The target is protein NATD1 from Lampyrinae, possibly a single domain of it. The site lies mostly on beta strands, where isoleucines sit among polar and charged side chains, and includes an adjoining charged loop.

Target sequence: MSKPYFTRYFTYFNNPLRLVGSTKIFRSFSRSQSKINELQDQPERKILSLQLDERNIATVQYERNGDTVDLIHSEIPSELQGKGYGHILAQKTFDYIVENNLRMKITCEFLQKVFEKNKSKYGKYVA

Starting antibody Fv: VH: QVQLQQSGPGLVKPSQTLSLTCTVAGGSISSGSFGWSWIRQPAGKGLEWIGRIFYSGSTYYNPSLKSRVTISVDTSKNQFSLRLSSVTAEDTAVYYCARIQFISRTGAFLLDVWGKGTTVTVSS VL: AIRMTQSPSSLSASVGDRVTITCQASQDIDIFLNWYQQKPGKAPKLLIYVTSILQTGVPSRFSGSGFGTDFTFTISSLQPEDIATYYCQQTFSYPFTFGQGTKLEIK

Backbone model:
């Protein structure tokens, strides 16, 4: 028995929602621990997401044209800012580009700042 | 508070290009967390989402209209615009602009601020 | 594109009644479903996003629930000012499509 995707997202968001757990259910879980720090690509929504803990995700909004990905905007939940999660998000995003043999444009200012510090590793993947 | 102010002609002849503009007041069009969209509604009918643009210039258009639609942004004027080419009477509708808010905590998109609408009639 | 089907297309109810409108998606949209209210001659107004979160300033008599393909919008005690057409919208995937609307009238 597995919990629907809805329950998982609701549990991981830092928003006081009523639990609509219906009931018998069960698979409460996908275990959130098994997904923490794993970057997920949601191409229908044009978002890369990173589960930071049970309640929080970090995101990169993007547009893809062929093998070039424009990294438009990134965001860390406000209560988790200043704790290094932005750098983790950036590195996992760049690794995703590398691992999938893609090219990137870096429109997001924060991602650009992290890229500048890591040019030797990621520079040849910039379009 | 952010408001969207619509402008553009209400009458367009068949085969011409419909052109509408939406000005963002009380906020900046250049925020990376917002998208800027157009929606239309024929009289007495439902809403059809046309497309959106981010301040970076990145667009997405509804496939039902994509060959005829262009959405653009002018950050210096705090404006975004809709052009719909080769119009027919079937394009007669009220056209709305709306802001798309992205809420990263939930991963949600929502249309939280709307313009008042511009009635466009396509007629000889 | 994901089709959104609302039921009923129109309804009449009395002040104080509980009103329920449903919205069905042609494929799984998770929780990414919004509800809008449109009064005659006006632009739509966001009421509910992410299935069940009320927008700031929206009265607590409005609520939403659902997951996947089946969603419900409820007014717990209908008020005269709730006369409007109500639209659901999915924002799971582009293009962000709306339901066809439900026109609500007071008897």
């Amino acid at each position: 028995m597995s919990k629907p995707y809805f329950t998982r997202y609701f549990t991981y968001f830092n928003n006081p929602l009523r639990l609509v757990g219906s009931t018998k259910i069960f698979r409460s879980f996908s275990r959130s621990q098994s997904k923490i720090n794993e970057l997920q690509d949601q191409p229908e929504r044009k978002i890369l997401s990173l589960q930071l803990d049970e309640r929080n995700i970090a995101t990169v909004q993007y547009e893809r044209n062929g093998d070039t990905v424009d990294l438009i905007h990134s965001e860390i939940p406000s209560e988790l800012q200043g704790k290094g999660y932005g750098h983790i998000l950036a590195q996992k995003t760049f690794d995703y580009i590398v691992e999938n043999n893609l090219r990137m444009k870096i429109t997001c200012e924060f991602l650009q700042k992290v890229f500048e510090k890591n040019k030797s590793k990621y520079g040849k993947y910039v379009a | 508070q952010v408001q969207l102010q619509q402008s553009g002609p209400g009458l367009v002849k068949p085969s011409q290009t419909l052109s509408l503009t939406c000005t963002v007041a009380g906020g900046s069009i250049s925020s990376g967390s917002f998208g800027w969209s157009w929606i239309r509604q024929p009289a007495g009918k439902g809403l059809e989402w046309i497309g959106r643009i981010f301040y970076s210039g990145s667009t997405y258009y509804n496939p039902s209209l994509k060959s005829r639609v262009t959405i653009s942004v002018d950050t210096s004027k705090n404006q975004f615009s809709l052009r719909l080419s080769s119009v027919t009477a079937e394009d007669t509708a009220v056209y709305y602009c709306a802001r798309i808010q992205f809420i990263s905590r939930t991963g949600a998109f929502l249309l939280d601020v709307w313009g008042k609408g511009t009635t466009v009639t396509v007629s000889s | 594109a994901i089709r959104m089907t609302q039921s009923p297309s129109s309804l009449s109810a009395s002040v104080g009644d509980r009103v329920t409108i449903t919205c069905q998606a042609s494929q799984d949209i998770d929780i990414f479903l919004n509800w809008y209210q449109q009064k005659p001659g006006k632009a739509p107004k966001l009421l509910i996003y992410v299935t069940s979160i009320l927008q700031t300033g929206v009265p607590s008599r409005f609520s939403g629930s659902g997951f996947g393909t089946d969603f419900t919008f409820t007014i717990s005690s209908l008020q005269p000012e709730d006369i409007a057409t109500y639209y659901c919208q999915q924002t799971f995937s582009y293009p962000f499509t709306f339901g066809q609307g439900t026109k609500l009238e007071i008897k």

All structures and binding effects here are model predictions, and experiments might show otherwise. Binder residues are marked HC (heavy chain) or LC (light chain) and numbered sequentially along each chain; unmarked residues are the target's.

Round 1 swaps HC glycine 35 to tryptophan in CDR-H1 and HC glycine 107 to leucine in CDR-H3. The first glycine has no lasting contact, and the second hydrogen-bonds to Arg45 through its backbone. The predicted effect is strongly positive, and this becomes the parent sequence. In a shifted pose, HC Trp35 lies against Gln61 and Ile72, while HC Leu107 keeps the backbone bond and reaches Phe10 and Ile57. Filling empty space with nonpolar bulk probably helps, though neither swap is tested alone.

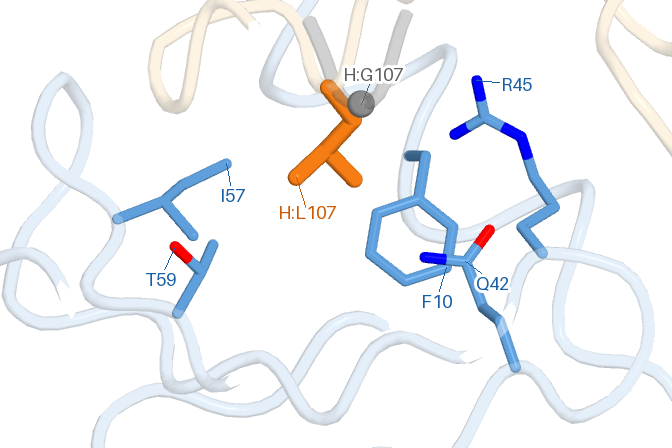
HC glycine 107 to leucine near Phe10, Arg45 and Ile57, with the old residue gray, the new orange and the target blue. These views use one predicted model apiece and draw its polar contacts as dashes; only those that persist from model to model count as bonds in the text.

Round 2 changes HC phenylalanine 54 to tryptophan, LC isoleucine 31 to arginine and LC tyrosine 94 to glutamate. HC Phe54 in CDR-H2 covers Ile72 and His73, LC Ile31 in CDR-L1 grazes Asn14 and Arg18, and LC Tyr94 in CDR-L3 contacts Glu44, Arg45 and Lys46. The calculation favors the set, and all three carry forward. HC Trp54 keeps the same partners, LC Arg31 meets Phe13, and LC Glu94 forms a salt bridge with Lys46. That pairing may outweigh repulsion from nearby Glu63.

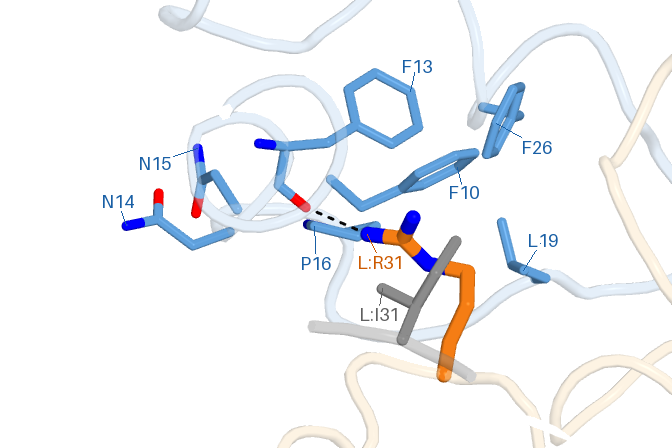
LC isoleucine 31 to arginine, near Phe13 and Asn14.

Round 3 tries HC tyrosine 60 to phenylalanine, HC serine 104 to arginine and HC leucine 107 to serine. HC Tyr60 brushes Lys46 and Glu63, HC Ser104 rests on Thr59 and Glu75, and HC Leu107 now leans on Ile47. The combination is strongly disfavored by the calculation. HC Phe60 stays peripheral and HC Arg104 adds contacts with Ile57 and Pro77, but HC Ser107 and HC Phe109 both lose Ile47. Reduced hydrophobic burial is a plausible cause.

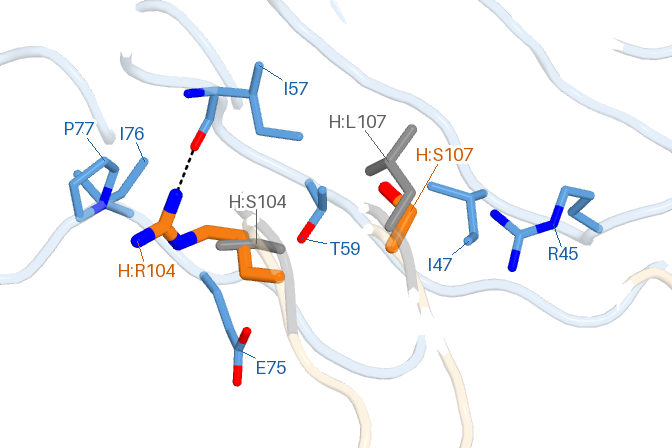
HC serine 104 to arginine and HC leucine 107 to serine, beside Ile47, Ile57 and Glu75.

Round 4 takes HC leucine 107 to lysine, LC arginine 31 to glycine and LC phenylalanine 32 to tyrosine. The outgoing side chains touch Ile47, Phe13 and Arg45, respectively. The predicted effect is about neutral, so the parent sequence stays. HC Lys107 hydrogen-bonds to Gln42 and Ser49 and still covers Ile47, suggesting that its long carbon chain can stand in for leucine. LC Tyr32 adds a hydrogen bond to Arg45, while LC Gly31 loses Phe13.

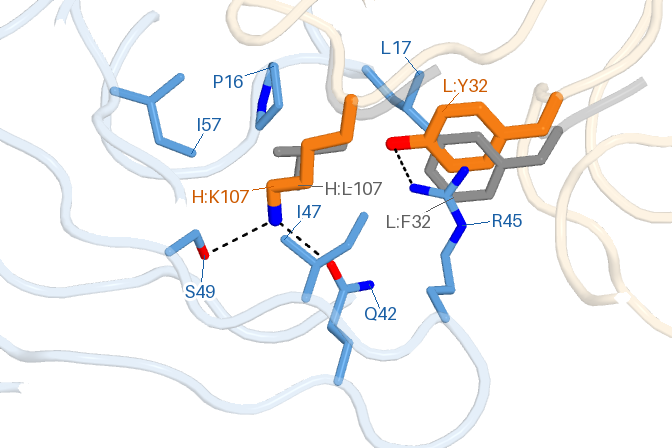
HC leucine 107 to lysine and LC phenylalanine 32 to tyrosine, with Gln42, Arg45, Ile47 and Ser49.

Round 5 pairs LC phenylalanine 32 to alanine with LC serine 52 to arginine. The ring sits against Arg45, while the CDR-L2 serine has no stable partner. The predicted effect is negative. Neither new residue engages the target, and HC Arg52 loses its salt bridge to Glu63 as the pose moves. Arg45 likely benefits from an aromatic face beside it.

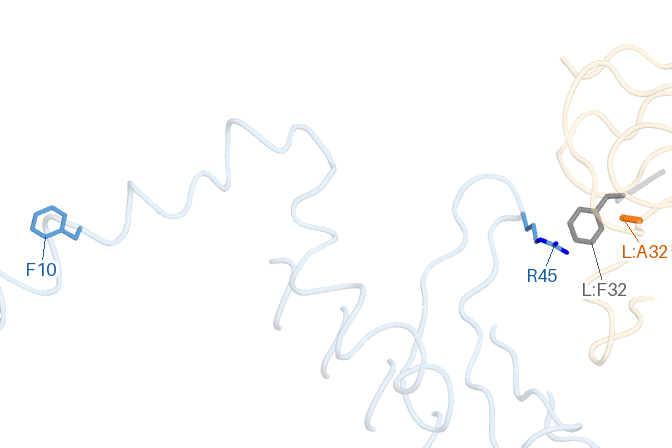
LC phenylalanine 32 to alanine, near Phe10 and Arg45.

Round 6 swaps HC tryptophan 35 to tyrosine, LC arginine 31 to valine and LC threonine 91 to lysine. HC Trp35 hydrogen-bonds to Gln61 and touches Ile72, LC Arg31 contacts Phe13, and the LC Thr91 backbone bonds to Arg45. The calculation disfavors this variant. LC Lys91 preserves that bond, but LC Val31 leaves Phe13 and HC Tyr35 only skims Gln61. The smaller ring may be unable to span Gln61 and Ile72.

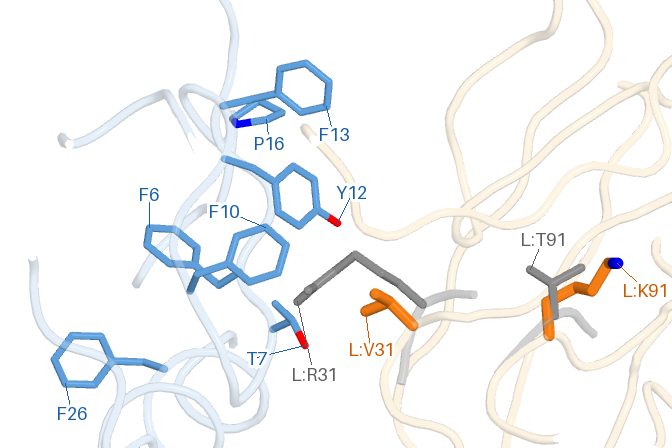
LC arginine 31 to valine and LC threonine 91 to lysine, with Phe6, Tyr12 and Phe13.

Round 7 changes HC serine 58 to glutamate and LC glutamate 94 to glutamine. The serine lightly touches Glu63, Asp70 and Ile72, and LC Glu94 pairs with Lys46. The predicted effect is strongly negative. No reliable pose emerges, so any explanation is tentative: the swaps would put a negative charge near acidic target residues and remove a salt bridge.

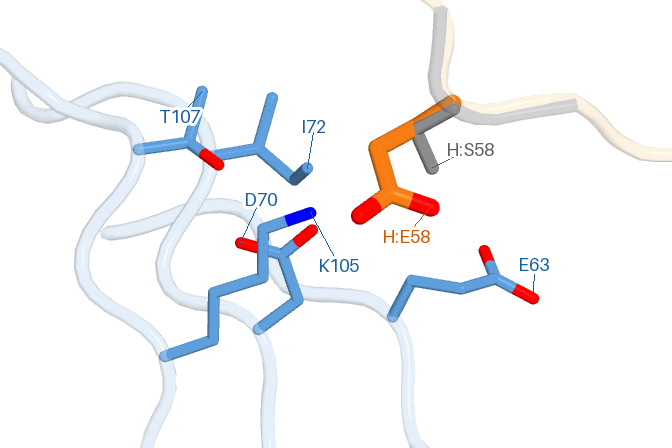
HC serine 58 to glutamate, laid onto the parent sequence's pose near Glu63, Asp70 and Ile72.

Round 8 tests HC tyrosine 55 to tryptophan and LC arginine 31 to tyrosine. HC Tyr55 just reaches Glu109, and LC Arg31 lies on Phe13. The calculation is essentially indifferent. HC Trp55 remains marginal, while LC Tyr31 settles against Thr11 and Asn15, perhaps an even trade.

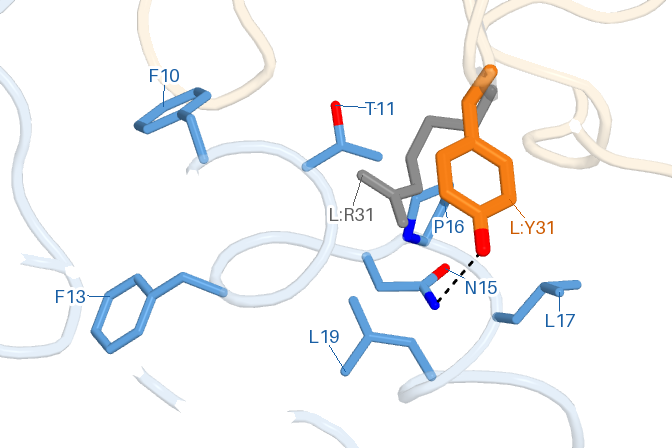
LC arginine 31 to tyrosine, among Thr11, Phe13 and Asn15.

Round 9 combines HC arginine 105 to histidine, LC aspartate 30 to tyrosine and LC serine 52 to methionine. HC Arg105 forms a salt bridge with Glu79 but sits near Arg55, and neither LC residue holds a contact. The prediction is largely unchanged. HC His105 grazes Phe13 and Ile57, LC Tyr30 meets the target's Arg31, and LC Met52 brushes Leu19. Losing an attraction and a repulsion together may balance out.

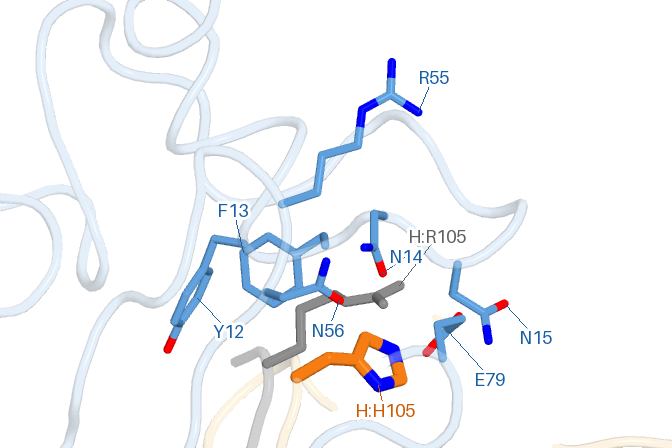
HC arginine 105 to histidine, with Phe13, Arg55 and Glu79.

Round 10 swaps HC glycine 32 to threonine and HC threonine 59 to asparagine. The glycine's backbone hydrogen-bonds to His73, and HC Thr59 skims Glu63. The predicted effect is roughly neutral. HC Thr32 keeps the bond and adds packing against His73, while HC Asn59 has no regular partner. A backbone bond plausibly depends little on the side chain here.

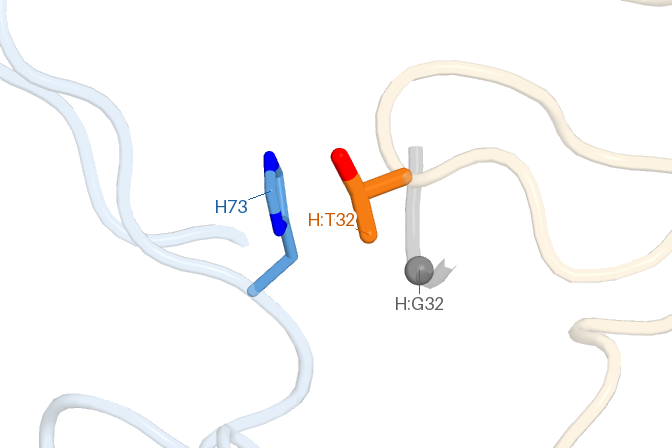
HC glycine 32 to threonine, beside His73.

Round 11 takes HC tryptophan 54 to histidine, HC leucine 107 to glycine and LC arginine 31 to isoleucine. The tryptophan covers Ile72 and His73, the leucine Ile47, and the arginine Phe13. The calculation strongly disfavors the result. HC His54 retains only Ile72, HC Gly107 keeps just its backbone bond, and LC Ile31 leaves Phe13. HC Trp35 also slips off Ile72, and HC Phe109 off Ile47. The broad loss of packing is probably responsible.

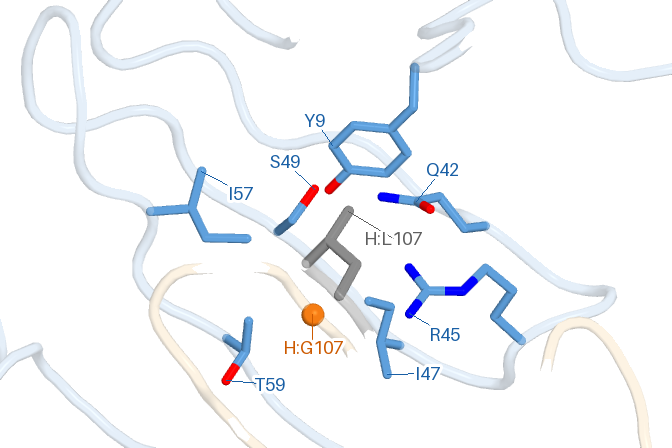
HC leucine 107 to glycine, near Arg45, Ile47 and Ile57.

Round 12 changes HC tyrosine 60 to serine in CDR-H2 and HC threonine 106 to leucine in CDR-H3. The tyrosine brushes Lys46 and Glu63, and the threonine has no persistent contact. The predicted effect is positive, and both swaps join the parent sequence. HC Ser60 hydrogen-bonds to Glu63, HC Ser58 bonds to Asp70, and HC Trp35 gains Glu63, although HC Phe109 leaves Ile47. A small hydroxyl side chain may fit this acidic patch better. HC Leu106 stays off the target but could contribute indirectly.

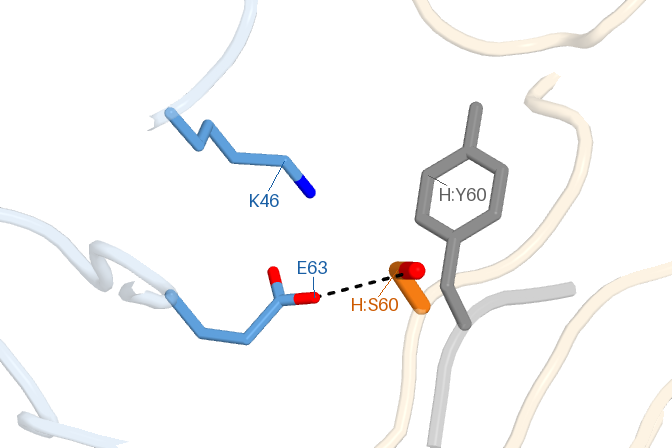
HC tyrosine 60 to serine, with Lys46 and Glu63.

Round 13 tries HC glycine 32 to alanine and LC serine 52 to threonine. The glycine bonds to His73 through its backbone, and the serine has no steady partner. The calculation shows no real preference. HC Ala32 keeps the bond and LC Thr52 remains unengaged, which likely explains the tie.

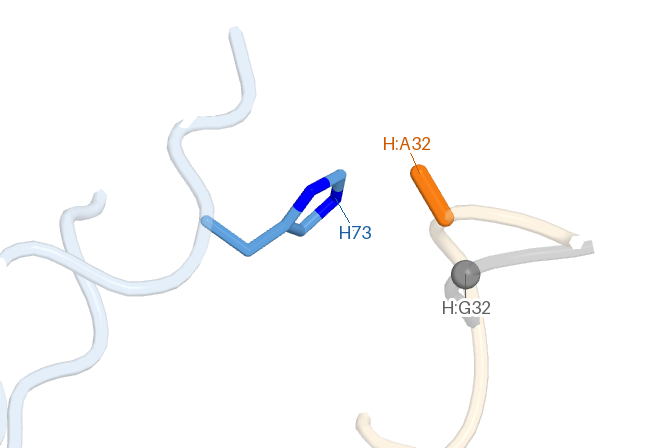
HC glycine 32 to alanine, beside His73.

Round 14 swaps HC phenylalanine 102 to lysine and LC phenylalanine 32 to tyrosine. HC Phe102 in CDR-H3 spans Ile47, Thr59 and Gln61, while LC Phe32 rests on Arg45. The predicted effect is strongly negative. HC Lys102 manages only a hydrogen bond to Gln61, and HC Trp35 loses Glu63 and Ile72. LC Tyr32 engages Arg45 as in the neutral round 4, so replacing the HC ring with a charge is the likelier cause.

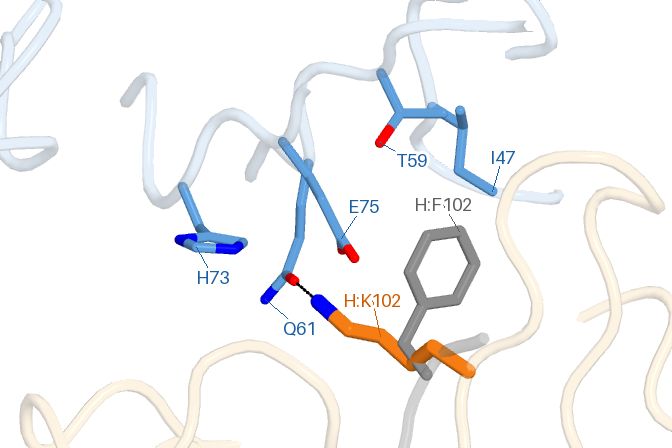
HC phenylalanine 102 to lysine, over Ile47, Thr59 and Gln61.

The best design is the parent sequence from round 12, which also carries the swaps of rounds 1 and 2. The calculation strongly favors it over the start and models its interface with confidence.

Final sequence: VH: QVQLQQSGPGLVKPSQTLSLTCTVAGGSISSGSFWWSWIRQPAGKGLEWIGRIWYSGSTSYNPSLKSRVTISVDTSKNQFSLRLSSVTAEDTAVYYCARIQFISRLLAFLLDVWGKGTTVTVSS VL: AIRMTQSPSSLSASVGDRVTITCQASQDIDRFLNWYQQKPGKAPKLLIYVTSILQTGVPSRFSGSGFGTDFTFTISSLQPEDIATYYCQQTFSEPFTFGQGTKLEIK

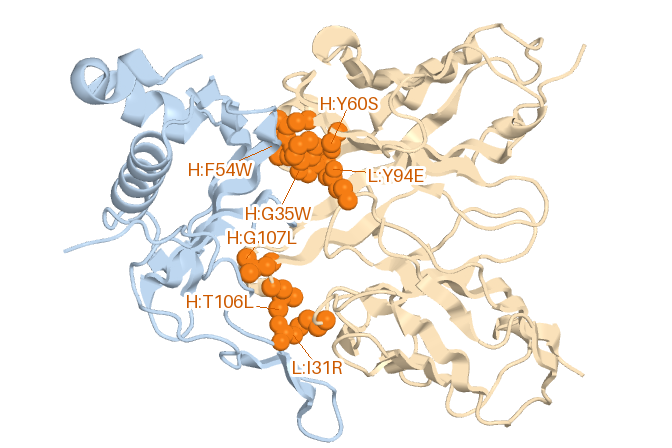
The final complex, with the target pale blue, the binder pale orange and side chains that differ from the start as orange spheres.

Against this target, the predictions favor bulky packing on the strands: tryptophans at HC 35 and HC 54 around Gln61, Ile72 and His73, phenylalanine at HC 102 over Ile47, and a long side chain such as leucine at HC 107 near Ile47 and Ile57. Around that core, they favor an aromatic ring at LC 32 and backbone hydrogen bonds for Arg45, glutamate at LC 94 for Lys46, and HC Arg52 with serines at HC 58 and HC 60 for the Glu63 and Asp70 patch. HC 32 and LC 31 appear more tolerant. Because swaps always come in groups, these preferences are inferred. The predictions argue against shrinking the packing residues, putting lysine at HC 102, or adding an acid at HC 58 while removing the one at LC 94.